A helical surface that mixes hydrocarbon with charged and polar groups sets a binder a chemical problem: it must cover the greasy parts without burying polar groups that then lack a partner. Our target, the flagellar protein FlgN from a Planctomycetota bacterium, offers such a surface.

Target sequence: MKSERSLINHLEVCVEEDLASQRRLVQLIAQQEAAIVDNDTGALSAATEALEAELRQAPTRSGNRERVLRGLARAWRIHRDSITLASAAERAAEGGERISELRQDLRGATAEVARATRRLAALATMHRNVVREVIDALLGDETSSPVLSAGTLVNAEA

The starting design is a 73-residue helical minibinder: MIEKLKKFDKLAEESVNFYKLFTNPDNFEKFNKELYELYLGYYEAFDKLDKDGKKLFKKLYKKKIKKYYGEEE

Modelled complex:
């Protein structure tokens, strides 16, 4: 069984890897956004494949982190279900401040992923509107919905 | 069709907010994959347009993208 300090050092590595992964996701989502803006399906497929590969690594990192946390719970004689990254940072004799800093950075990176994803969703709405407008203009007499054939989702003018 | 398009926009926005609130990697992966498949569908529709349709699509799309980002390239 490893010492508390050794387990805390391993936990720091786990959180650093999670943070790096979130930052890579932000970059990959930005690549998806650029590909969407350029209508570049090859670039979109490549960025999406890379993003899926990054996400496939997350269970392994989570398993490693959980193993370290269970080791700490055992060393501290607390229930494994009550230990979290935050509680481990509070209980650590040394290194808890670094874990808390990494946790804050991780929150920031996660928020960046959410913002990037929101931009992708906004672009999806634009694409839908453009496709409908083009189809309606080329057909001239769209038969299913005059409102859709003459406008966008935000403007239902015929 | 209009109601279907409005429902999609609402679901897309809710999916982004849902992911943020839960920060679950599995939910993010599902959302990202659904969004990717949606874009593939748009590209397939674009490929079926004739030359004039493709030209109109690019013109309208470029205009909306420029408005969204506030700049021109």
């Amino acid at each position: 069984m490893k010492s508390e300090r050794s387990l805390i050092n391993h936990l720091e590595v786990c959180v650093e890897e999670d943070l790096a992964s979130q930052r890579r996701l932000v970059q990959l989502i930005a690549q998806q956004e650029a590909a969407i803006v350029d209508n570049d399906t090859g670039a979109l497929s490549a960025a999406t494949e890379a993003l899926e590969a990054e996400l496939r690594q997350a269970p392994t990192r989570s398993g490693n982190r959980e193993r370290v946390l269970r080791g700490l719970a055992r060393a501290w004689r607390i229930h494994r279900d009550s230990i979290t990254l935050a509680s481990a940072a509070e209980r650590a004799a040394e290194g808890g401040e670094r874990i808390s800093e990494l946790r804050q950075d991780l929150r920031g990176a996660t928020a960046e992923v959410a913002r990037a994803t929101r931009r992708l969703a906004a672009l999806a709405t634009m694409h839908r509107n453009v496709v409908r407008e083009v189809i309606d203009a080329l057909l001239g007499d769209e038969t299913s919905s005059p409102v859709l054939s003459a406008g966008t989702l935000v403007n239902a003018e015929a | 069709m209009i109601e279907k398009l409005k429902k999609f926009d609402k679901l897309a926005e809710e999916s982004v907010n849902f992911y943020k609130l839960f920060t679950n990697p599995d939910n993010f992966e599902k959302f990202n994959k659904e969004l990717y498949e949606l874009y593939l569908g748009y590209y397939e529709a674009f490929d079926k347009l004739d030359k004039d349709g493709k030209k109109l699509f690019k013109k309208l799309y470029k205009k909306k993208i420029k408005k969204y980002y506030g700049e021109e390239e």

All structures and binding effects here are computed rather than measured, and may be mistaken. Each candidate is built from and compared with the parent, meaning the best design so far. Edits always refer to the binder.

The first candidate combines Asn32Ser and Ile65Thr, which are predicted to impair binding. In the parent, Asn32 in helix 3 hydrogen-bonds to the target's Gln32, and Ile65 in helix 4 rests on the target's Val37 and Met126. Serine has less reach and threonine less hydrocarbon, but the candidate has no reliable pose, and either edit could be responsible.

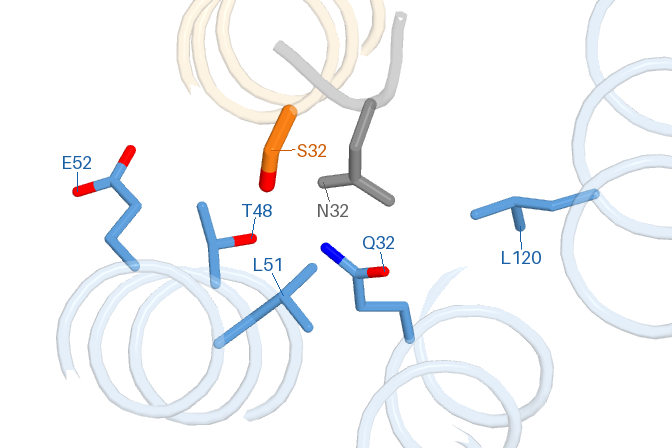
Asn32Ser near the target's Gln32 and Leu51, with the old side chain gray, the new one orange and target residues blue. Dashes in these pictures mark polar contacts in a single prediction; some don't hold up in repeat predictions, and the text doesn't count them.

The predicted effect of Glu29Asp with Phe57Leu is negative. Glu29 in helix 3 lies against the target's Leu55, while Phe57 in helix 4 covers the target's Val130, Val131 and Val134. Both side chains shrink, and no dependable pose remains to show which change matters.

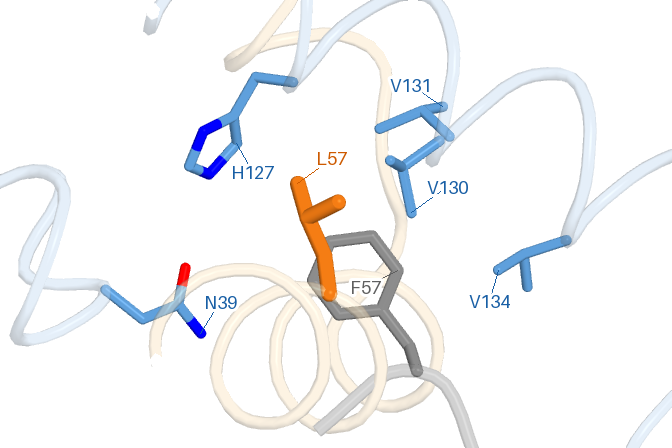
Phe57Leu near the target's Val130, Val131 and Val134.

Phe28Leu appears neutral in the prediction. The ring, in helix 3, spans the target's Leu25, Ile29, Leu51, Leu55 and Val113, whereas leucine keeps only Leu55. Much of that broad contact seems dispensable.

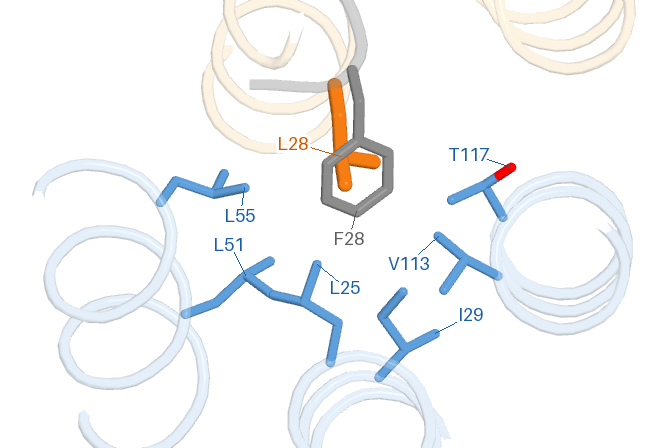
Phe28Leu near the target's Leu25, Ile29, Leu51, Leu55 and Val113.

With Tyr39Arg, predicted affinity decreases relative to the parent. Tyr39 in helix 3 sits among the target's Ile36, Leu44, Ala124 and His127 and hydrogen-bonds to the target's backbone. Arginine yields no convincing pose, plausibly because a flexible, charged chain is a poor replacement for a ring in this largely nonpolar pocket.

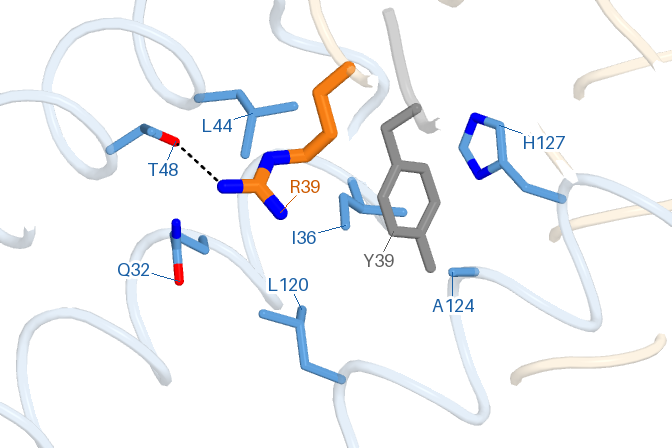
Tyr39Arg near the target's Ile36, Leu44, Ala124 and His127.

Where Phe57Asn is made, modelled affinity is roughly preserved. Asparagine retains only the target's Val134, but the pose shifts, and the binder's Tyr39 gains a hydrogen bond to the target's Asn39, perhaps compensating. Since the ring is not essential, Glu29Asp becomes a suspect in the earlier pair, though it is never tested alone.

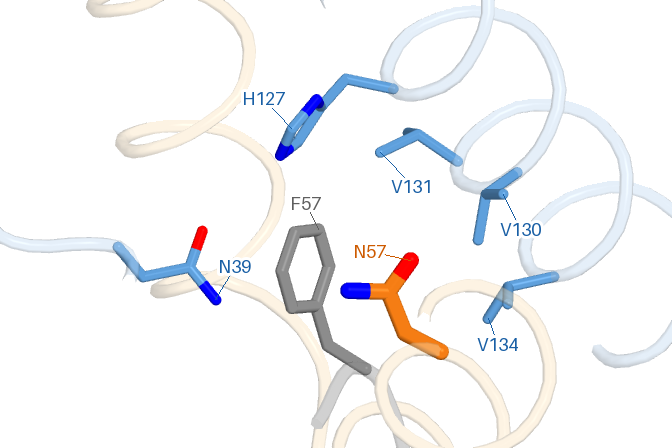
Phe57Asn near the target's Val130, Val131 and Val134.

Given Glu29Asn and Lys64His, the target is expected to find the binder a tighter partner. Asn29 sheds a charge and stays on the target's Leu55. In helix 4, His64 trades lysine's salt bridge to the target's Glu133 for a hydrogen bond, still covering Met126 and Val130. The pose shifts too, letting the binder's Tyr39 hydrogen-bond to the target's His127. The credit cannot be divided, and both edits enter the parent.

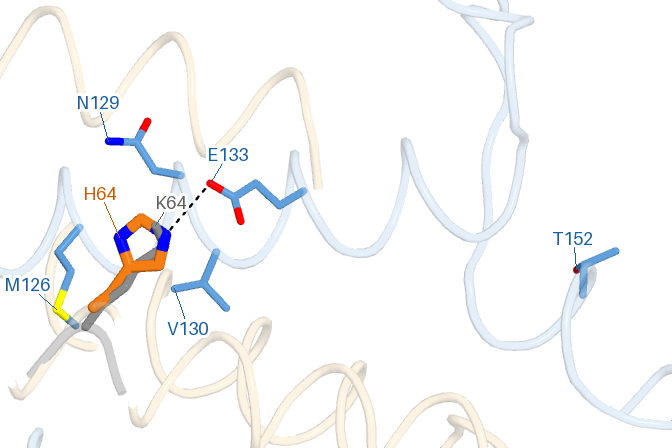
Lys64His near the target's Met126, Val130 and Glu133.

Introduced into this parent, Tyr61Met weakens predicted binding. Tyr61 in helix 4 touches the target's Met126, His127 and Val130 and hydrogen-bonds to His127. Methionine offers neither ring nor hydroxyl, which may be why no well-defined pose emerges.

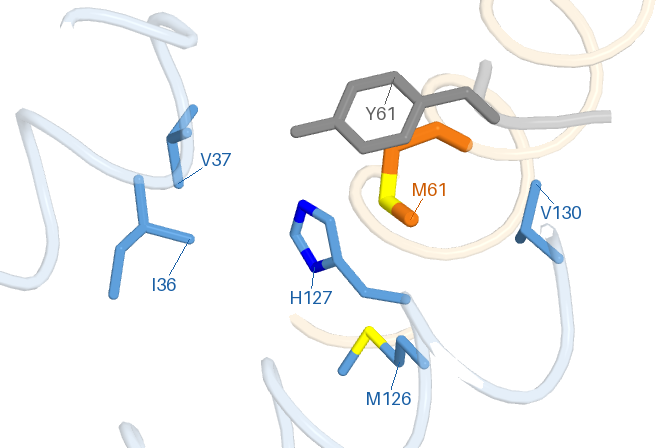
Tyr61Met near the target's Met126, His127 and Val130.

The computed effect of Leu21Phe with Phe28Gln is unfavorable. Leu21 in helix 2 has no lasting target contact, while Phe28 meets the target's Ile29, Leu51, Leu55 and Thr117. An amide may suit that greasy patch less well than leucine does, but the pose is uncertain and Phe21 could also contribute.

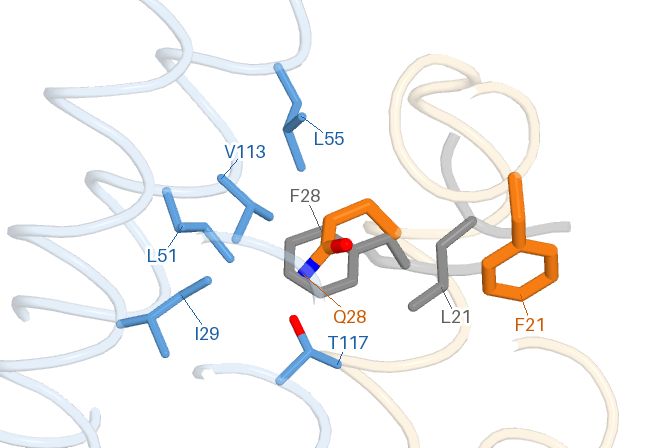
Phe28Gln and Leu21Phe, with the target's Ile29, Leu51, Leu55 and Thr117.

By the prediction, Glu13Leu makes little difference. This loop glutamate has no steady partner, whereas leucine reaches the target's Arg128. As the pose shifts, the binder's helix 1 gains contacts but its Tyr69 loses a hydrogen bond to the target's Glu33, so gains and losses may cancel. The parent stays.

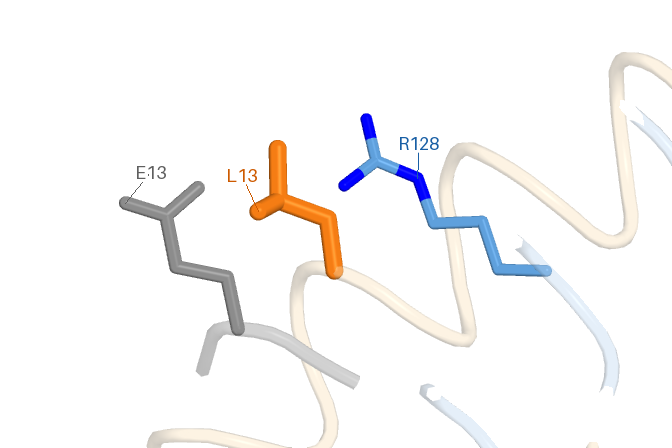
Glu13Leu near the target's Arg128, with the old binder laid onto the new pose.

Pairing Glu13Leu with Tyr43Phe increases predicted affinity over the parent. Leu13 again meets the target's Arg128. In helix 3, Phe43 gives up tyrosine's hydrogen bond to the backbone of the target's Ile36 and lies on the target's Asn39 and Thr41 in a shifted pose. Because Glu13Leu alone is neutral, removing the hydroxyl seems to matter, by itself or in combination. Both edits carry forward.

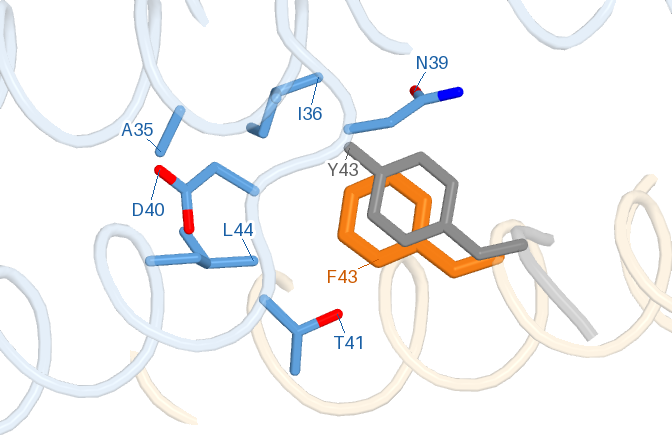
Tyr43Phe near the target's Ile36, Asn39 and Thr41.

Where Phe8Met and Phe43Leu are made, modelled affinity falls sharply. Phe8 in helix 1 rests on the target's His127 and Val131, but methionine finds no stable contact. Leu43 keeps the target's Asn39 and Thr41. The pose moves, and hydrogen bonds from the binder's Asp9, Asn32 and Tyr39 disappear. The contacts point toward the loss of Phe8, although neither edit is isolated.

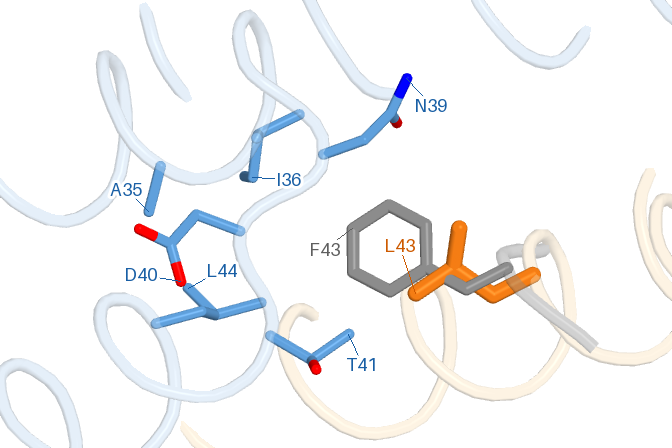
Phe43Leu near the target's Asn39 and Thr41.

With Leu13Met and Asn29Gln, the target should find an essentially unchanged partner, according to the prediction. Met13 still meets the target's Arg128, and Gln29 the target's Leu55. Each edit conserves chemical character, and these positions seem to tolerate the extra length.

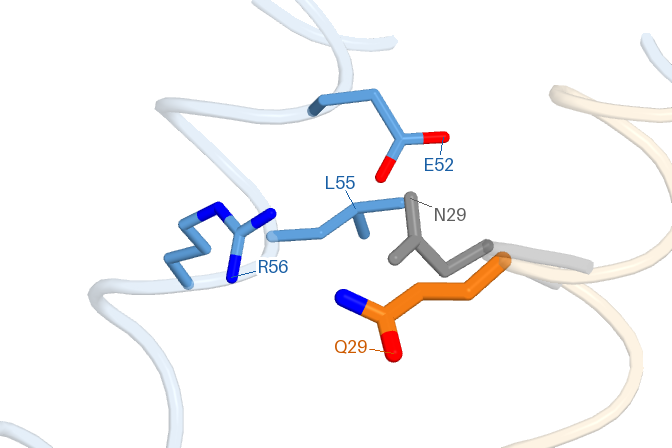
Asn29Gln near the target's Glu52, Leu55 and Arg56.

Ala12Val is predicted to impair binding. This loop alanine touches the target's Arg128, and valine adds Ala124 and Thr125. However, the backbone of the binder's Asp9 loses its hydrogen bond to Arg128. The branched side chain may crowd the loop, costing more than the new contact earns.

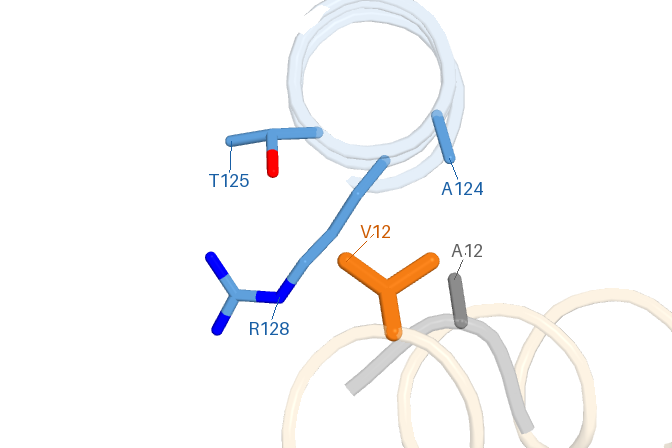
Ala12Val near the target's Ala124, Thr125 and Arg128.

The predicted effect of Asp9Ala is positive. Asp9 in helix 1 forms a salt bridge and a backbone hydrogen bond with the target's Arg128. Alanine's backbone bonds to the target's Arg132 instead, while the binder's Leu11 settles against Arg128 and accepts a backbone hydrogen bond from it. An exposed salt bridge often contributes little, and this rearrangement apparently outweighs it. Ala9 joins the parent.

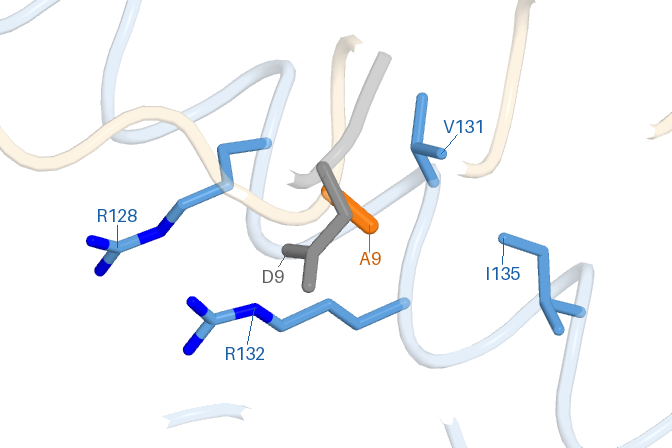
Asp9Ala near the target's Arg128 and Arg132.

Leu60Ile appears to boost modelled binding. Leucine in helix 4 touches the target's Glu133 and Val134. Isoleucine adds the target's Val130, which the binder's Tyr61 also regains. Branching closer to the backbone probably fits this valine-rich surface better, and the edit is kept.

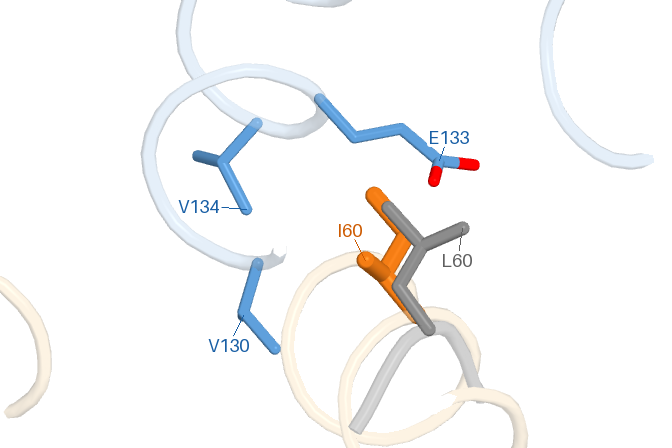
Leu60Ile near the target's Val130, Glu133 and Val134.

With Pro25Ile, computed affinity drops below the parent's. Proline, early in helix 3, touches the target's Ala58, and isoleucine adds Leu55. But the pose shifts: the binder's Phe8 leaves the target's His127 and Val131, and Ala9 loses its bond to the target's Arg132. A local gain seems to be paid for elsewhere.

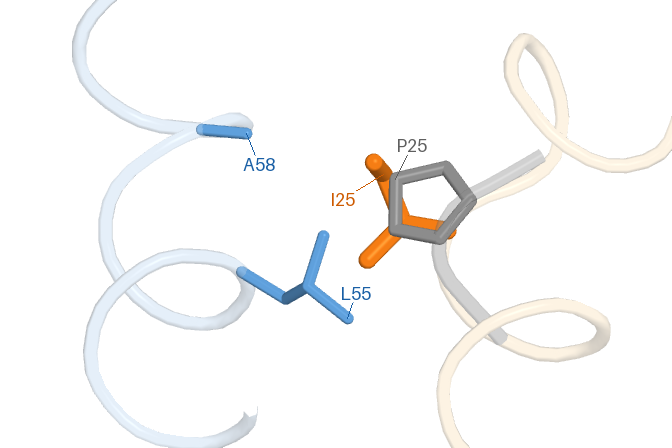
Pro25Ile near the target's Leu55 and Ala58.

Where Tyr19Ser, Phe22Ala and Lys48Glu are made together, predicted affinity climbs. In helix 2, Ser19 only grazes the target's Ala114, where tyrosine rested, and Arg118. Ala22 meets the target's Val113 and Ala114 instead of Val113 and Thr117. Position 48 has no steady target contact either way. Smaller side chains may let the helices seat better, but the contacts do not clearly explain the gain. All three edits carry forward.

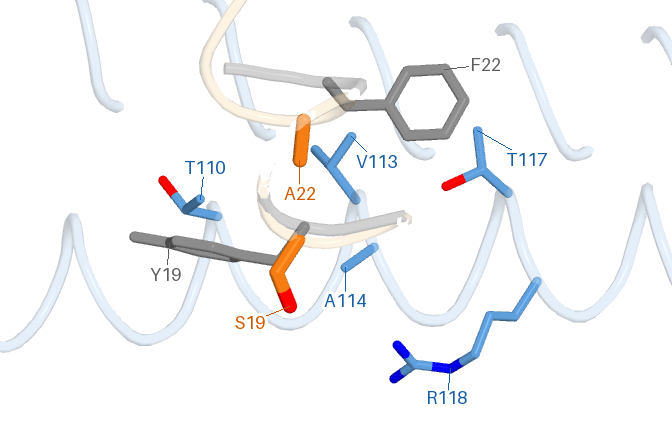
Phe22Ala and Tyr19Ser near the target's Val113, Ala114, Thr117 and Arg118.

Given Leu13Phe and Phe28Leu, the target is predicted to find a tighter partner. Leu13 by now lies on the target's Ala121, and phenylalanine extends to Ala124, small residues that leave room for a ring. Leu28 again keeps only the target's Leu55. Its earlier neutrality hints that Phe13 supplies the gain, but that comparison used a different parent. Both edits are kept.

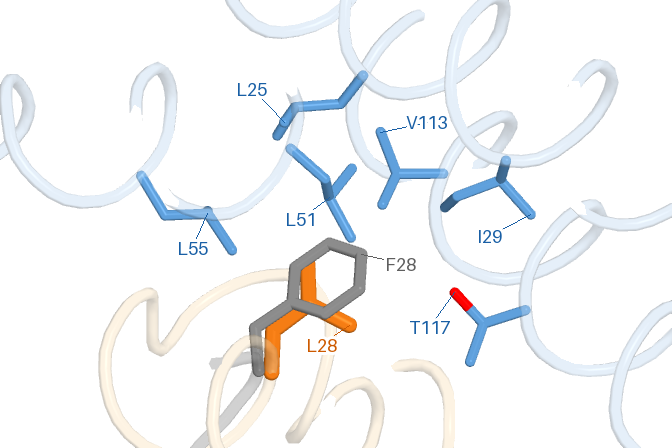
Phe28Leu near the target's Ile29, Leu55, Val113 and Thr117.

This last candidate is the best overall, predicted to bind far better than the start, with a confidently modelled interface. It carries Asp9Ala, Glu13Phe, Tyr19Ser, Phe22Ala, Phe28Leu, Glu29Asn, Tyr43Phe, Lys48Glu, Leu60Ile and Lys64His.

Final sequence: MIEKLKKFAKLAFESVNFSKLATNPDNLNKFNKELYELYLGYFEAFDELDKDGKKLFKKIYKKHIKKYYGEEE

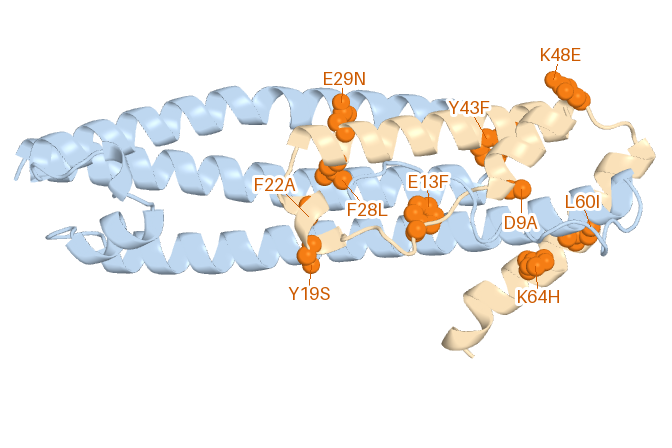
The whole final complex, with the target pale blue, the binder pale orange and side chains that differ from the start as orange spheres.

What does this target want? The predictions favor aromatic rings around its His127, supplied by the binder's Phe8, Tyr39 and Tyr61, with Tyr39's hydroxyl making hydrogen bonds. They favor isoleucine at binder position 60, against the target's Val130 and Val134, and backbone hydrogen bonds from binder positions 9 and 11 to the target's Arg132 and Arg128, with alanine at 9 and 12.

Less certainly, since the edits come in groups, they favor phenylalanine at binder positions 13 and 43, small residues at 19 and 22, a nonpolar residue at 28, amides at 29 and 32, and histidine at 64 facing the target's Glu133. They weigh against arginine at binder position 39, methionine in place of the rings at 61 and probably 8, and added bulk at 12 or 25, where extra local contact comes with lost hydrogen bonds elsewhere.